Changes to an antibody Fv against a Bacillales Nudix hydrolase domain-containing protein

The binder covers a mostly helical surface of its target, a Nudix hydrolase domain-containing protein from Bacillales. Arginines and lysines lie there among tyrosines and aliphatic side chains. Every structure and outcome here is computed, and none rests on a binding measurement.

Target sequence: MQGIYFINEQIHINGLSLDESSVFQQAALKEYMEERGITPVKLNPYQLHQHYTIPHALLYDLRLHKRQVDCLMMYSNESIEDFATTYPARWLILKSYFDRIMTAV

Starting Fv: VH: QITLKESGPTLVKPTQTLTLTCTFSGFSDDSDHSFTSWIRQPPGKALEWLALISDDDDKLNNPSLKSRLTVTKDTSKNQVVLTMTNMDPVDTATYYCARTENHINFAYWGQGTLVTVSS VL: DIQMTQSPSSLSTSVGDRVTITCRASQGVISGVAWYQQKPGKAPKLLIYEASFLQSGVASRFSGSGSGTDFTFTISSLQPEDVATYFCQQDNYVPATFGQGTKLEIK

Folding the sequences together gives this model.
């Protein structure tokens, strides 16, 4: 199973600082992927990290490559809530590139 | 290849409910997560997006039309149905359905149907 | 709602000329802009999506650019079959909104 994972650098998971929250999300998702045998996908070869932090950038890369992916992973629904509420049409388009949306919690 | 056709009444009285059906054929595999939208154009005015429904049953509507719109689908018939309540003469327009291709909105359009709202 | 303002409203030019149509959004829409062609009596045809991506089967003389609020649609060398009305559309915000259209004619 191949997946893309998303880290939200603008939320305070469990009341952590933004930096601590980002590190926590990365560690949690790394463990989640290892437990389930999920291989991360990198759409842009020049991407610095194995993950996305900006949903608009992910959608741009998905549209450019027209690539269906098995899953999109995030720590919790809070990770995407602001994007999904603010840009509901783009969220529907983004979801359509994945067979399922998965959360670690 | 996908084709779309709108069907329903062409004349509706004020306060009545409009029901339009979009029938599509030549559809791709249901794993594409396609969307169907309803879009209208009043005479001499810009296109106005009304609503969409996905094959996964996600729905969005135009907030300016409040709760007048209902969009549903019948997958066994390849149909999407728009219901619009309390029709008014300002709702006179050509109504289109449009559907995605490979996750790209509004790739396919029907030819449209003119709906006139008058006494 | 995001207003999409097209310019010009009509354009008359010669075969082989470069055609430029602009679209301005009342708020930033990032790159969530599409361009459509509609000929009289025909359904709209998607040409460009995500501001600059060419739809499959669309001729390479069509292109789009821009981000934020200012978007440009270009035909590099106008052909007789390009006589149509062209619309921009944003899909970044609900409701999706369309420009009023630009009617393109050959002189």
């Amino acid at each position: 199973m191949q997946g893309i994972y998303f880290i939200n650098e603008q939320i305070h998971i469990n009341g952590l600082s933004l930096d601590e929250s980002s590190v926590f999300q990365q560690a949690a998702l790394k463990e989640y992927m290892e437990e389930r045998g999920i291989t991360p996908v990198k759409l842009n070869p020049y991407q610095l990290h194995q993950h996305y932090t900006i949903p608009h950038a992910l959608l741009y890369d998905l549209r450019l490559h027209k690539r269906q992916v098995d899953c999109l992973m995030m720590y919790s629904n809070e990770s995407i809530e602001d994007f999904a509420t603010t840009y509901p049409a783009r969220w529907l388009i983004l979801k359509s590139y994945f067979d399922r949306i998965m959360t670690a919690v | 290849q996908i084709t779309l056709k709108e069907s329903g009444p062409t004349l509706v009285k004020p306060t009545q409910t409009l029901t339009l059906t979009c029938t599509f054929s030549g559809f791709s595999d249901d794993s594409d997560h396609s969307f169907t939208s309803w879009i209208r154009q009043p005479p001499g005015k810009a296109l106005e997006w009304l609503a969409l429904i996905s094959d996964d049953d996600d729905k969005l509507n135009n907030p300016s039309l409040k709760s007048r719109l209902t969009v549903t689908k019948d997958t066994s018939k390849n149909q999407v149905v728009l219901t619009m309540t309390n029709m008014d003469p300002v709702d006179t327009a050509t109504y289109y359905c449009a559907r995605t291709e490979n996750h790209i909105n509004f790739a396919y359009w029907g030819q449209g149907t003119l709906v006139t709202v008058s006494s | 709602d995001i207003q999409m303002t097209q310019s010009p409203s009509s354009l008359s030019t010669s075969v082989g000329d470069r055609v430029t149509i602009t679209c301005r959004a009342s708020q930033g829409v990032i790159s969530g802009v599409a361009w459509y062609q509609q000929k009289p009596g025909k359904a709209p045809k998607l040409l460009i999506y995500e501001a600059s991506f060419l739809q499959s089967g669309v001729a390479s003389r069509f292109s789009g650019s821009g981000s934020g609020t200012d978007f440009t649609f270009t035909i590099s060398s106008l052909q007789p079959e390009d006589v149509a009305t062209y619309f921009c559309q944003q899909d970044n915000y609900v409701p999706a909104t369309f420009g009023q259209g630009t009617k393109l004619e050959i002189k």

Binder residues carry H: for the heavy chain or L: for the light chain, and target residues have no prefix. Numbering is sequential along each chain and follows no antibody scheme. Each variant is made from the best design so far, called the template.

1. The first variant combines H:F35E, L:I30L and L:S56Y. In the template, H:F35 in CDR-H1 rests against L92, I93 and S96, L:I30 meets the target's H56, and L:S56 grazes K66. This form of the binder is predicted to grip the target far less tightly. No reliable pose emerges. A carboxylate facing hydrophobic side chains is a plausible cause, though the changes are not separated here.

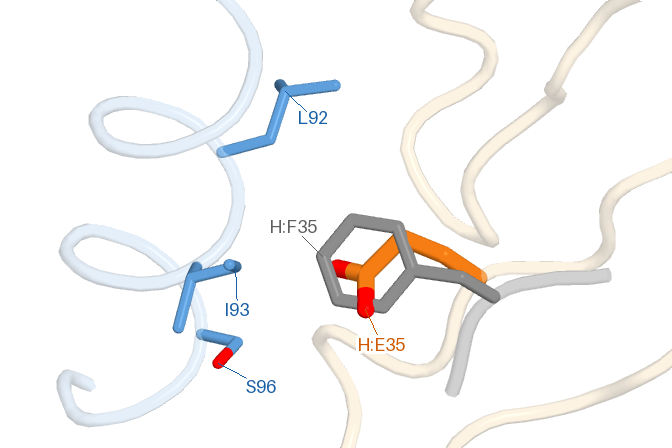
H:F35E laid onto the template's pose near L92, I93 and S96, with the old side chain gray, the new one orange and target residues blue. Here and below, any dashes link polar atoms that lie close in one sampled model; some don't hold up in repeat predictions, and the text doesn't count them.

2. L:G32S, L:E50T and L:S56A come together. L:E50 in CDR-L2 forms salt bridges with R63 and R90 and lies against Y60, while L:G32 and L:S56 only brush R90 and K66, respectively. The variant should bind less tightly than the template. Its placement is uncertain, but the loss of a negative charge beside the arginines is a reasonable suspect.

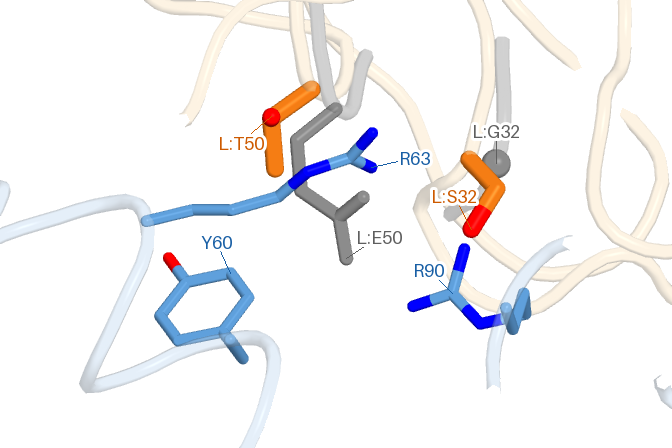
L:E50T and L:G32S laid onto the template's pose, with Y60, R63 and R90.

3. L:E50Y alone replaces the glutamate that bridges R63 and R90. With it in place, the binder is predicted to underperform the template by a wide margin. The complex has no dependable pose. Tyrosine can stack against arginine, but here that apparently cannot substitute for charge pairing.

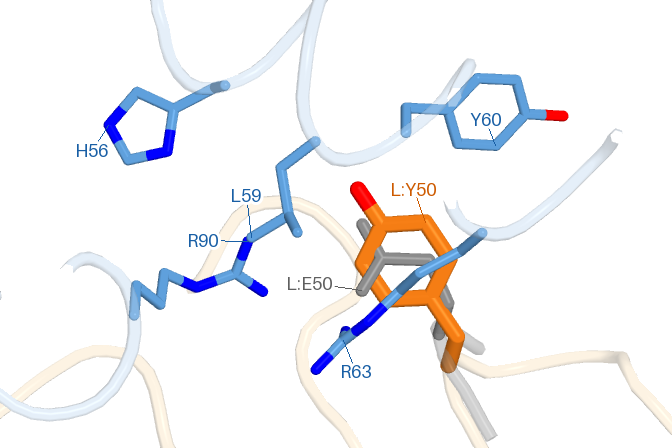
L:E50Y with target residues H56, L59, Y60, R63 and R90.

4. L:G32W, L:E50V and L:D91R alter the glycine near R90 and the acids that pair with R63 and R90, including L:D91 in CDR-L3. One would expect this variant to bind far more weakly than the template. Its contacts cannot be assigned with confidence. The new arginine probably repels the target's arginines, and tryptophan may add crowding.

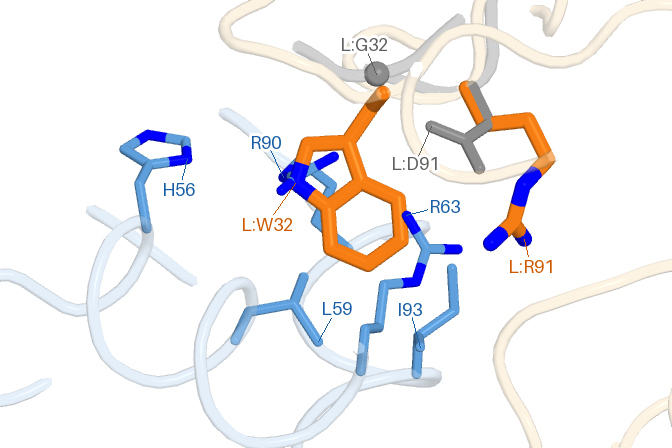
L:D91R and L:G32W laid onto the template's pose, with target residues H56, R63, R90 and I93.

5. L:E50A trims the side chain that meets Y60, R63 and R90 to a methyl group. It is likely a major setback, and again no trustworthy pose results. Since small alanine and bulky tyrosine both fare badly, the missing carboxylate is a better explanation than crowding.

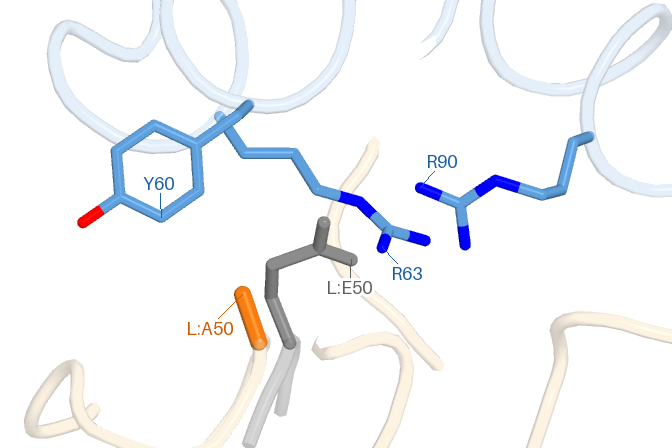
L:E50A with Y60, R63 and R90.

6. H:L52I and L:Y49Q accompany L:E50Y. H:L52 in CDR-H2 grazes L92, the framework residue L:Y49 lies along R63 and K66, and L:E50 pairs with the arginines. The outcome is a binder likely far looser than the template, with no settled pose. L:E50Y carries a large penalty alone, so little can be learned about its companions.

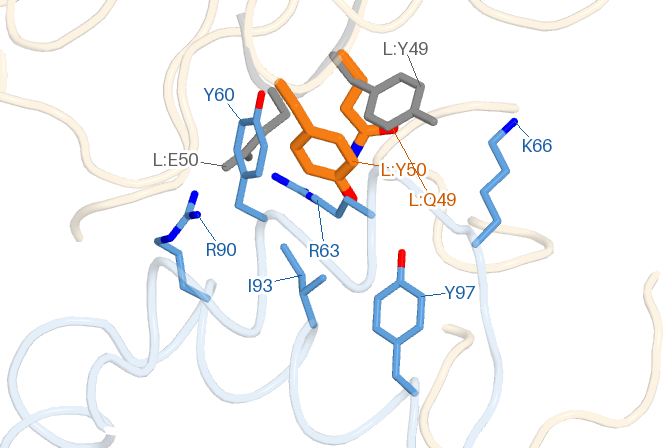
L:E50Y and L:Y49Q laid onto the template's pose, with Y60, R63, K66 and R90.

7. L:F53E puts an acid in place of the CDR-L2 ring that covers Y60, R63 and L64. This form is predicted to grip the target less tightly. The glutamate only skims L64, while L:E50 loses Y60 and H:N105 loses its packing against I93. Even beside an arginine, this position seems to need nonpolar surface more than charge.

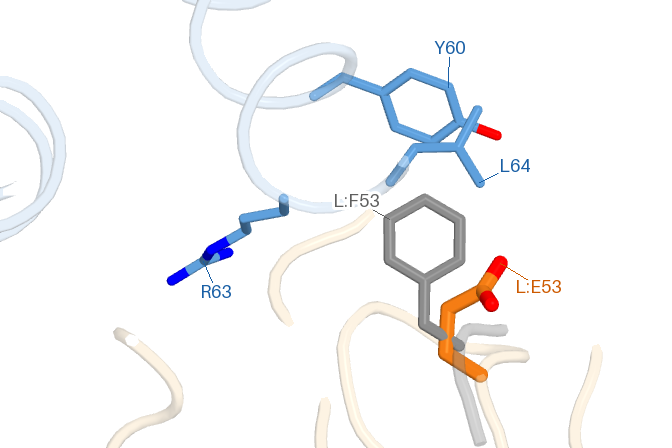
L:F53E with Y60, R63 and L64.

8. H:I104V shortens a CDR-H3 residue that just reaches K66. The variant should bind more tightly than the template. Valine makes no lasting target contact, and the model loses the contacts of H:L60 with L92 and L:E50 with Y60, along with the salt bridge from L:D91 to R63. The contacts do not explain the gain. H:I104V is carried forward.

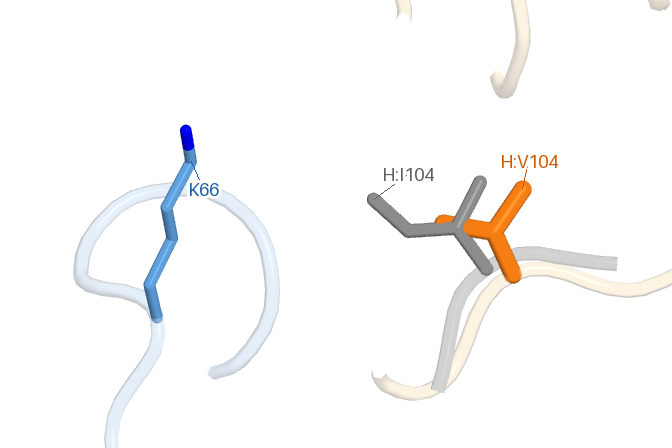
H:I104V with K66.

9. H:F35V joins the CDR-H3 changes H:H103F and H:N105W. H:F35 sits against L92 and I93, H:H103 hydrogen-bonds to Q68 and S96 and leans on Y97, and H:N105 brushes R63 and I93. With these in place, the binder is expected to fall far short of the template. H:F103 meets K66, R67 and Y97 and makes backbone hydrogen bonds, H:W105 reaches A89 and I93, and H:V35 has no steady partner. The added contacts apparently cannot repay the loss of the histidine's hydrogen bonds and the H:F35 ring, though each change's share is unknown.

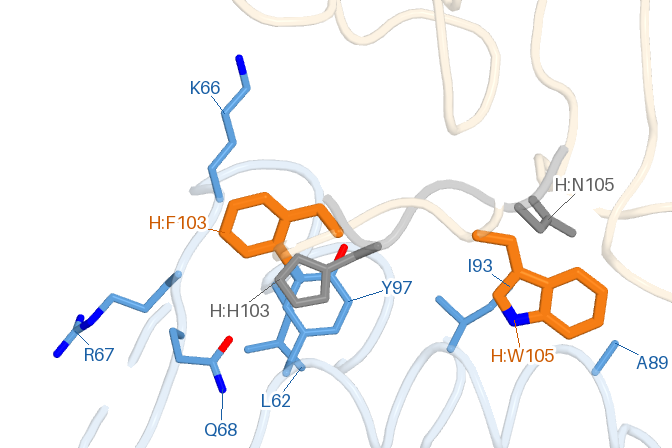
H:H103F and H:N105W with K66, R67, Q68, A89, I93 and Y97.

10. H:L60W enlarges a CDR-H2 residue seated on P88 and A89. One would expect it to bind more weakly than the template. Tryptophan keeps P88 but gives up A89, suggesting that a broad, rigid ring fits this spot less well than leucine.

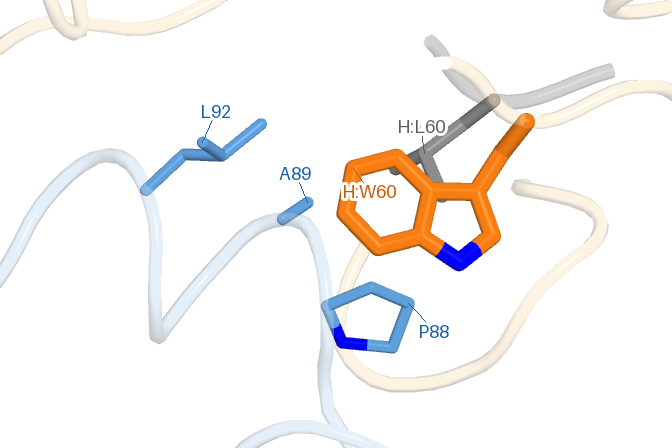
H:L60W with P88, A89 and L92.

11. H:D58E, H:N102L and L:N92L come together. H:D58 in CDR-H2 touches L92 and pairs with K95, H:N102 in CDR-H3 has no steady partner, and L:N92 in CDR-L3 lies against Y87 and hydrogen-bonds to R90. The combination is likely an improvement. H:E58 keeps the aspartate's contacts, H:L102 grazes Y97, and L:L92 rests on Y87 and R90 without the hydrogen bond. Elsewhere, L:E50 regains Y60, L:D91 pairs with R63 again, and L:S56 hydrogen-bonds to K66. Extra nonpolar surface or the longer acid may help, but no single change can take the credit. All three enter the template.

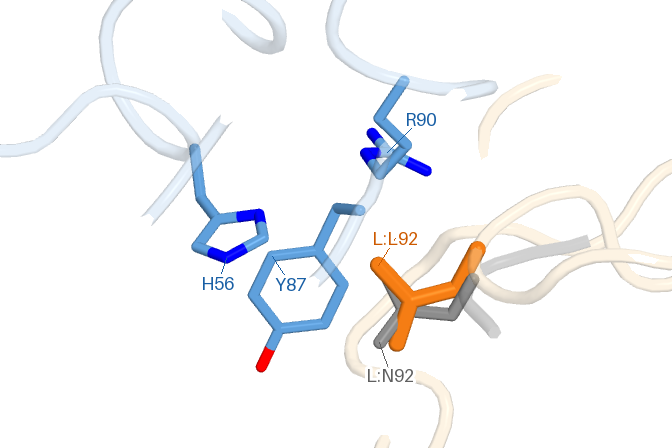
L:N92L with target residues H56, Y87 and R90.

12. L:D91L replaces the aspartate that bridges R63 and R90 with a nonpolar side chain of similar shape. The result is a binder likely much looser than the template. It cannot be placed reliably on the target. As with L:E50, the arginines appear to need a negative partner here.

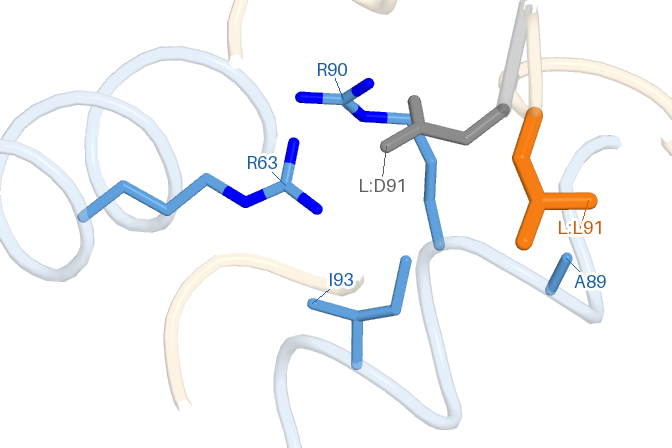
L:D91L laid onto the template's pose, with R63, A89, R90 and I93.

13. H:F35E, now alone, replaces the ring that lies on L92 and I93. This form is predicted to grip the target far less tightly. Glutamate makes only glancing contact with L92, I93 and S96. H:H103 also loses its hydrogen bond to Q68, and H:H33 and H:N105 no longer rest on K95 and I93, respectively. A charge on this hydrophobic patch probably unsettles the surrounding loops, and could account for the first variant's result.

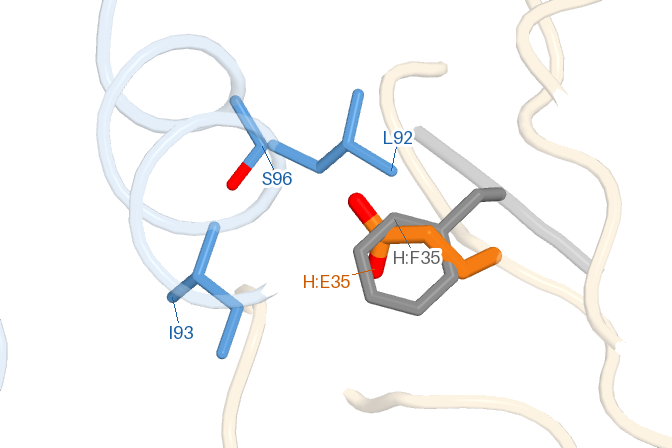
H:F35E with L92, I93 and S96.

14. H:D55Y changes a CDR-H2 aspartate that has no lasting target contact. The variant should bind more tightly than the template. Tyrosine settles against S96, and H:H33 gains a hydrogen bond to that residue's backbone. Packing is lost between H:H33 and K95, H:L52 and L92, and H:N105 and I93. The longer side chain seems to help by reaching surface that aspartate leaves uncovered. H:D55Y is carried forward.

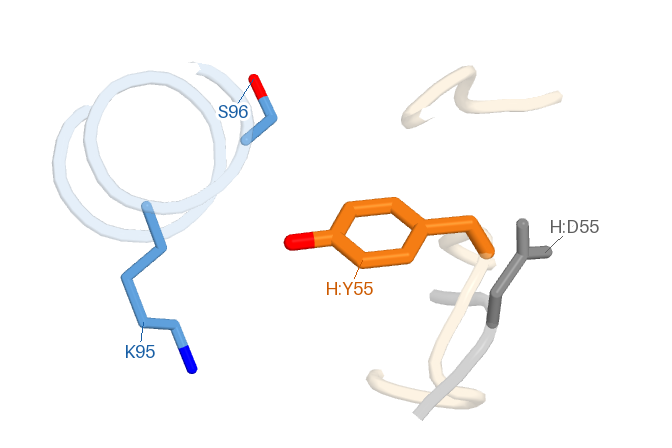
H:D55Y with K95 and S96.

15. H:H103E replaces the histidine that rests on S96 and Y97 and hydrogen-bonds to Q68 and to the side chain and backbone of S96. With it in place, the binder is predicted to underperform the template. Glutamate lies against K66 and Y97, with a backbone hydrogen bond to Y97, while H:L102 gains contact with Q68, S96 and Y97. The histidine's hydrogen bonds are gone. Neither glutamate nor the earlier phenylalanine offers a side-chain donor, which may be what this site needs.

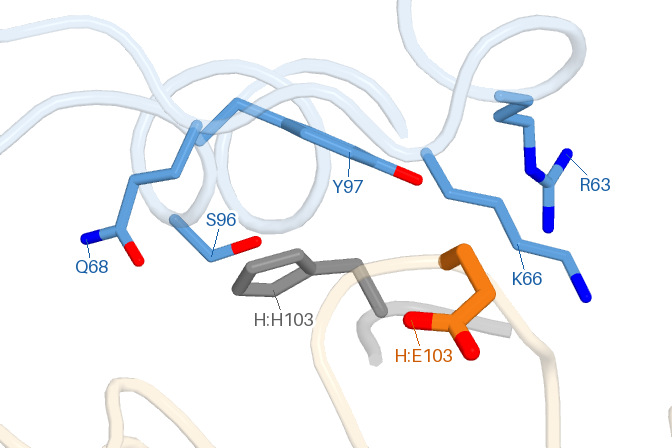
H:H103E with K66, Q68, S96 and Y97.

16. H:H33N alters a CDR-H1 histidine that touches S96 and hydrogen-bonds to its backbone and to Q68. One would expect this variant to bind about as tightly as the template. Asparagine keeps the S96 interactions but not the bond to Q68, which therefore seems dispensable at this position. The template retains histidine.

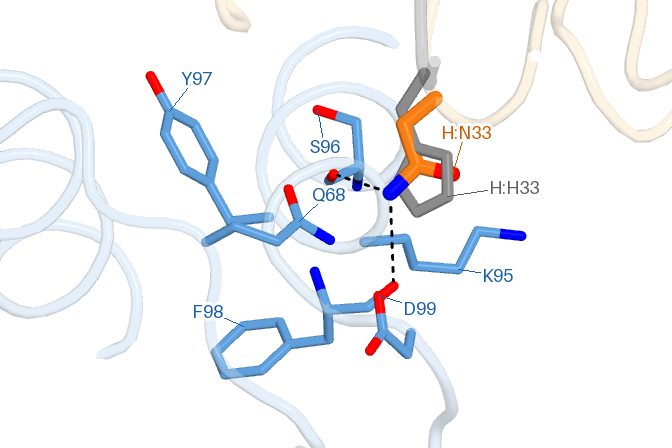
H:H33N with Q68, K95, S96 and Y97.

17. L:F53S exchanges the ring over Y60, R63 and L64 for a small polar group. It is likely a large setback. Serine holds no steady contact, and L:Y49 loses both its packing against R63 and its hydrogen bond to that residue's backbone. Together with L:F53E, this suggests that the ring supplies nonpolar contact and helps seat its neighbours.

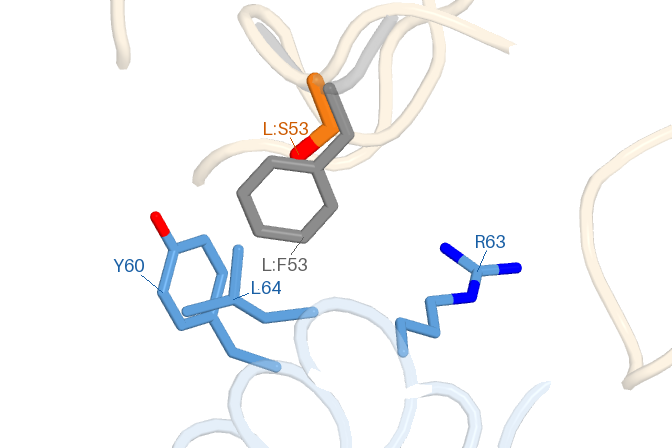
L:F53S with Y60, R63 and L64.

18. H:L52G removes a CDR-H2 side chain that only brushes L92. The outcome is a binder likely looser than the template. Glycine makes no lasting contact, and H:F35 comes away from I93. The leucine may serve mainly to brace that ring, or glycine may make the loop too flexible.

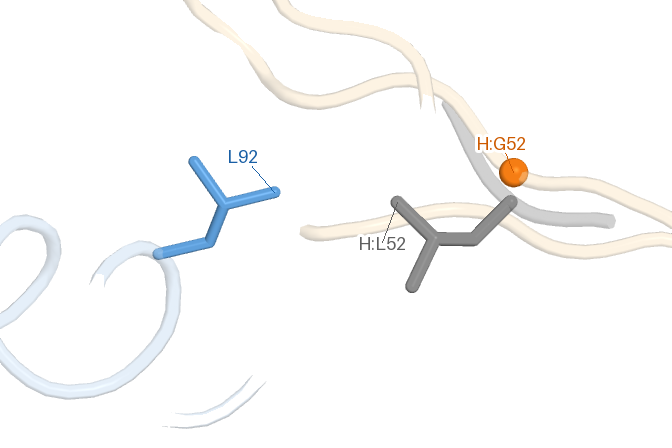
H:L52G with L92.

The best design carries H:D55Y, H:D58E, H:N102L, H:I104V and L:N92L. It is predicted to bind far better than the starting Fv, and its interface is modelled with confidence.

Final Fv: VH: QITLKESGPTLVKPTQTLTLTCTFSGFSDDSDHSFTSWIRQPPGKALEWLALISYDDEKLNNPSLKSRLTVTKDTSKNQVVLTMTNMDPVDTATYYCARTELHVNFAYWGQGTLVTVSS VL: DIQMTQSPSSLSTSVGDRVTITCRASQGVISGVAWYQQKPGKAPKLLIYEASFLQSGVASRFSGSGSGTDFTFTISSLQPEDVATYFCQQDLYVPATFGQGTKLEIK

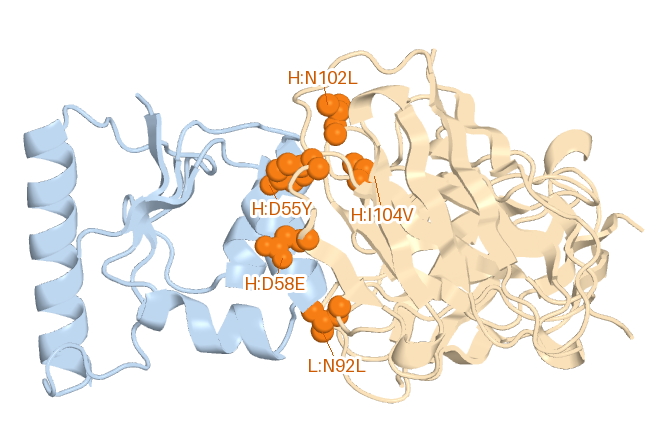
The whole final complex, with the target pale blue, the binder pale orange and side chains that differ from the start as orange spheres.

On the light chain, the predictions favor acids at L:50 and L:91 facing R63 and R90, with phenylalanine at L:53 covering Y60, R63 and L64. On the heavy chain, they favor a hydrophobic ring at H:35 against L92 and I93, leucine nearby at H:52, and leucine over tryptophan at H:60. Around S96, they favor histidine at H:103, tyrosine at H:55, and a hydrogen-bonding side chain at H:33, where histidine and asparagine serve about equally. Valine at H:104 is preferred for no evident reason, while H:E58, H:L102 and L:L92 are supported only as a set. The changes to avoid are those that neutralize the arginines' partners, put polar side chains in place of the H:F35 or L:F53 rings, or trade the hydrogen bonds of H:H103 for other contacts.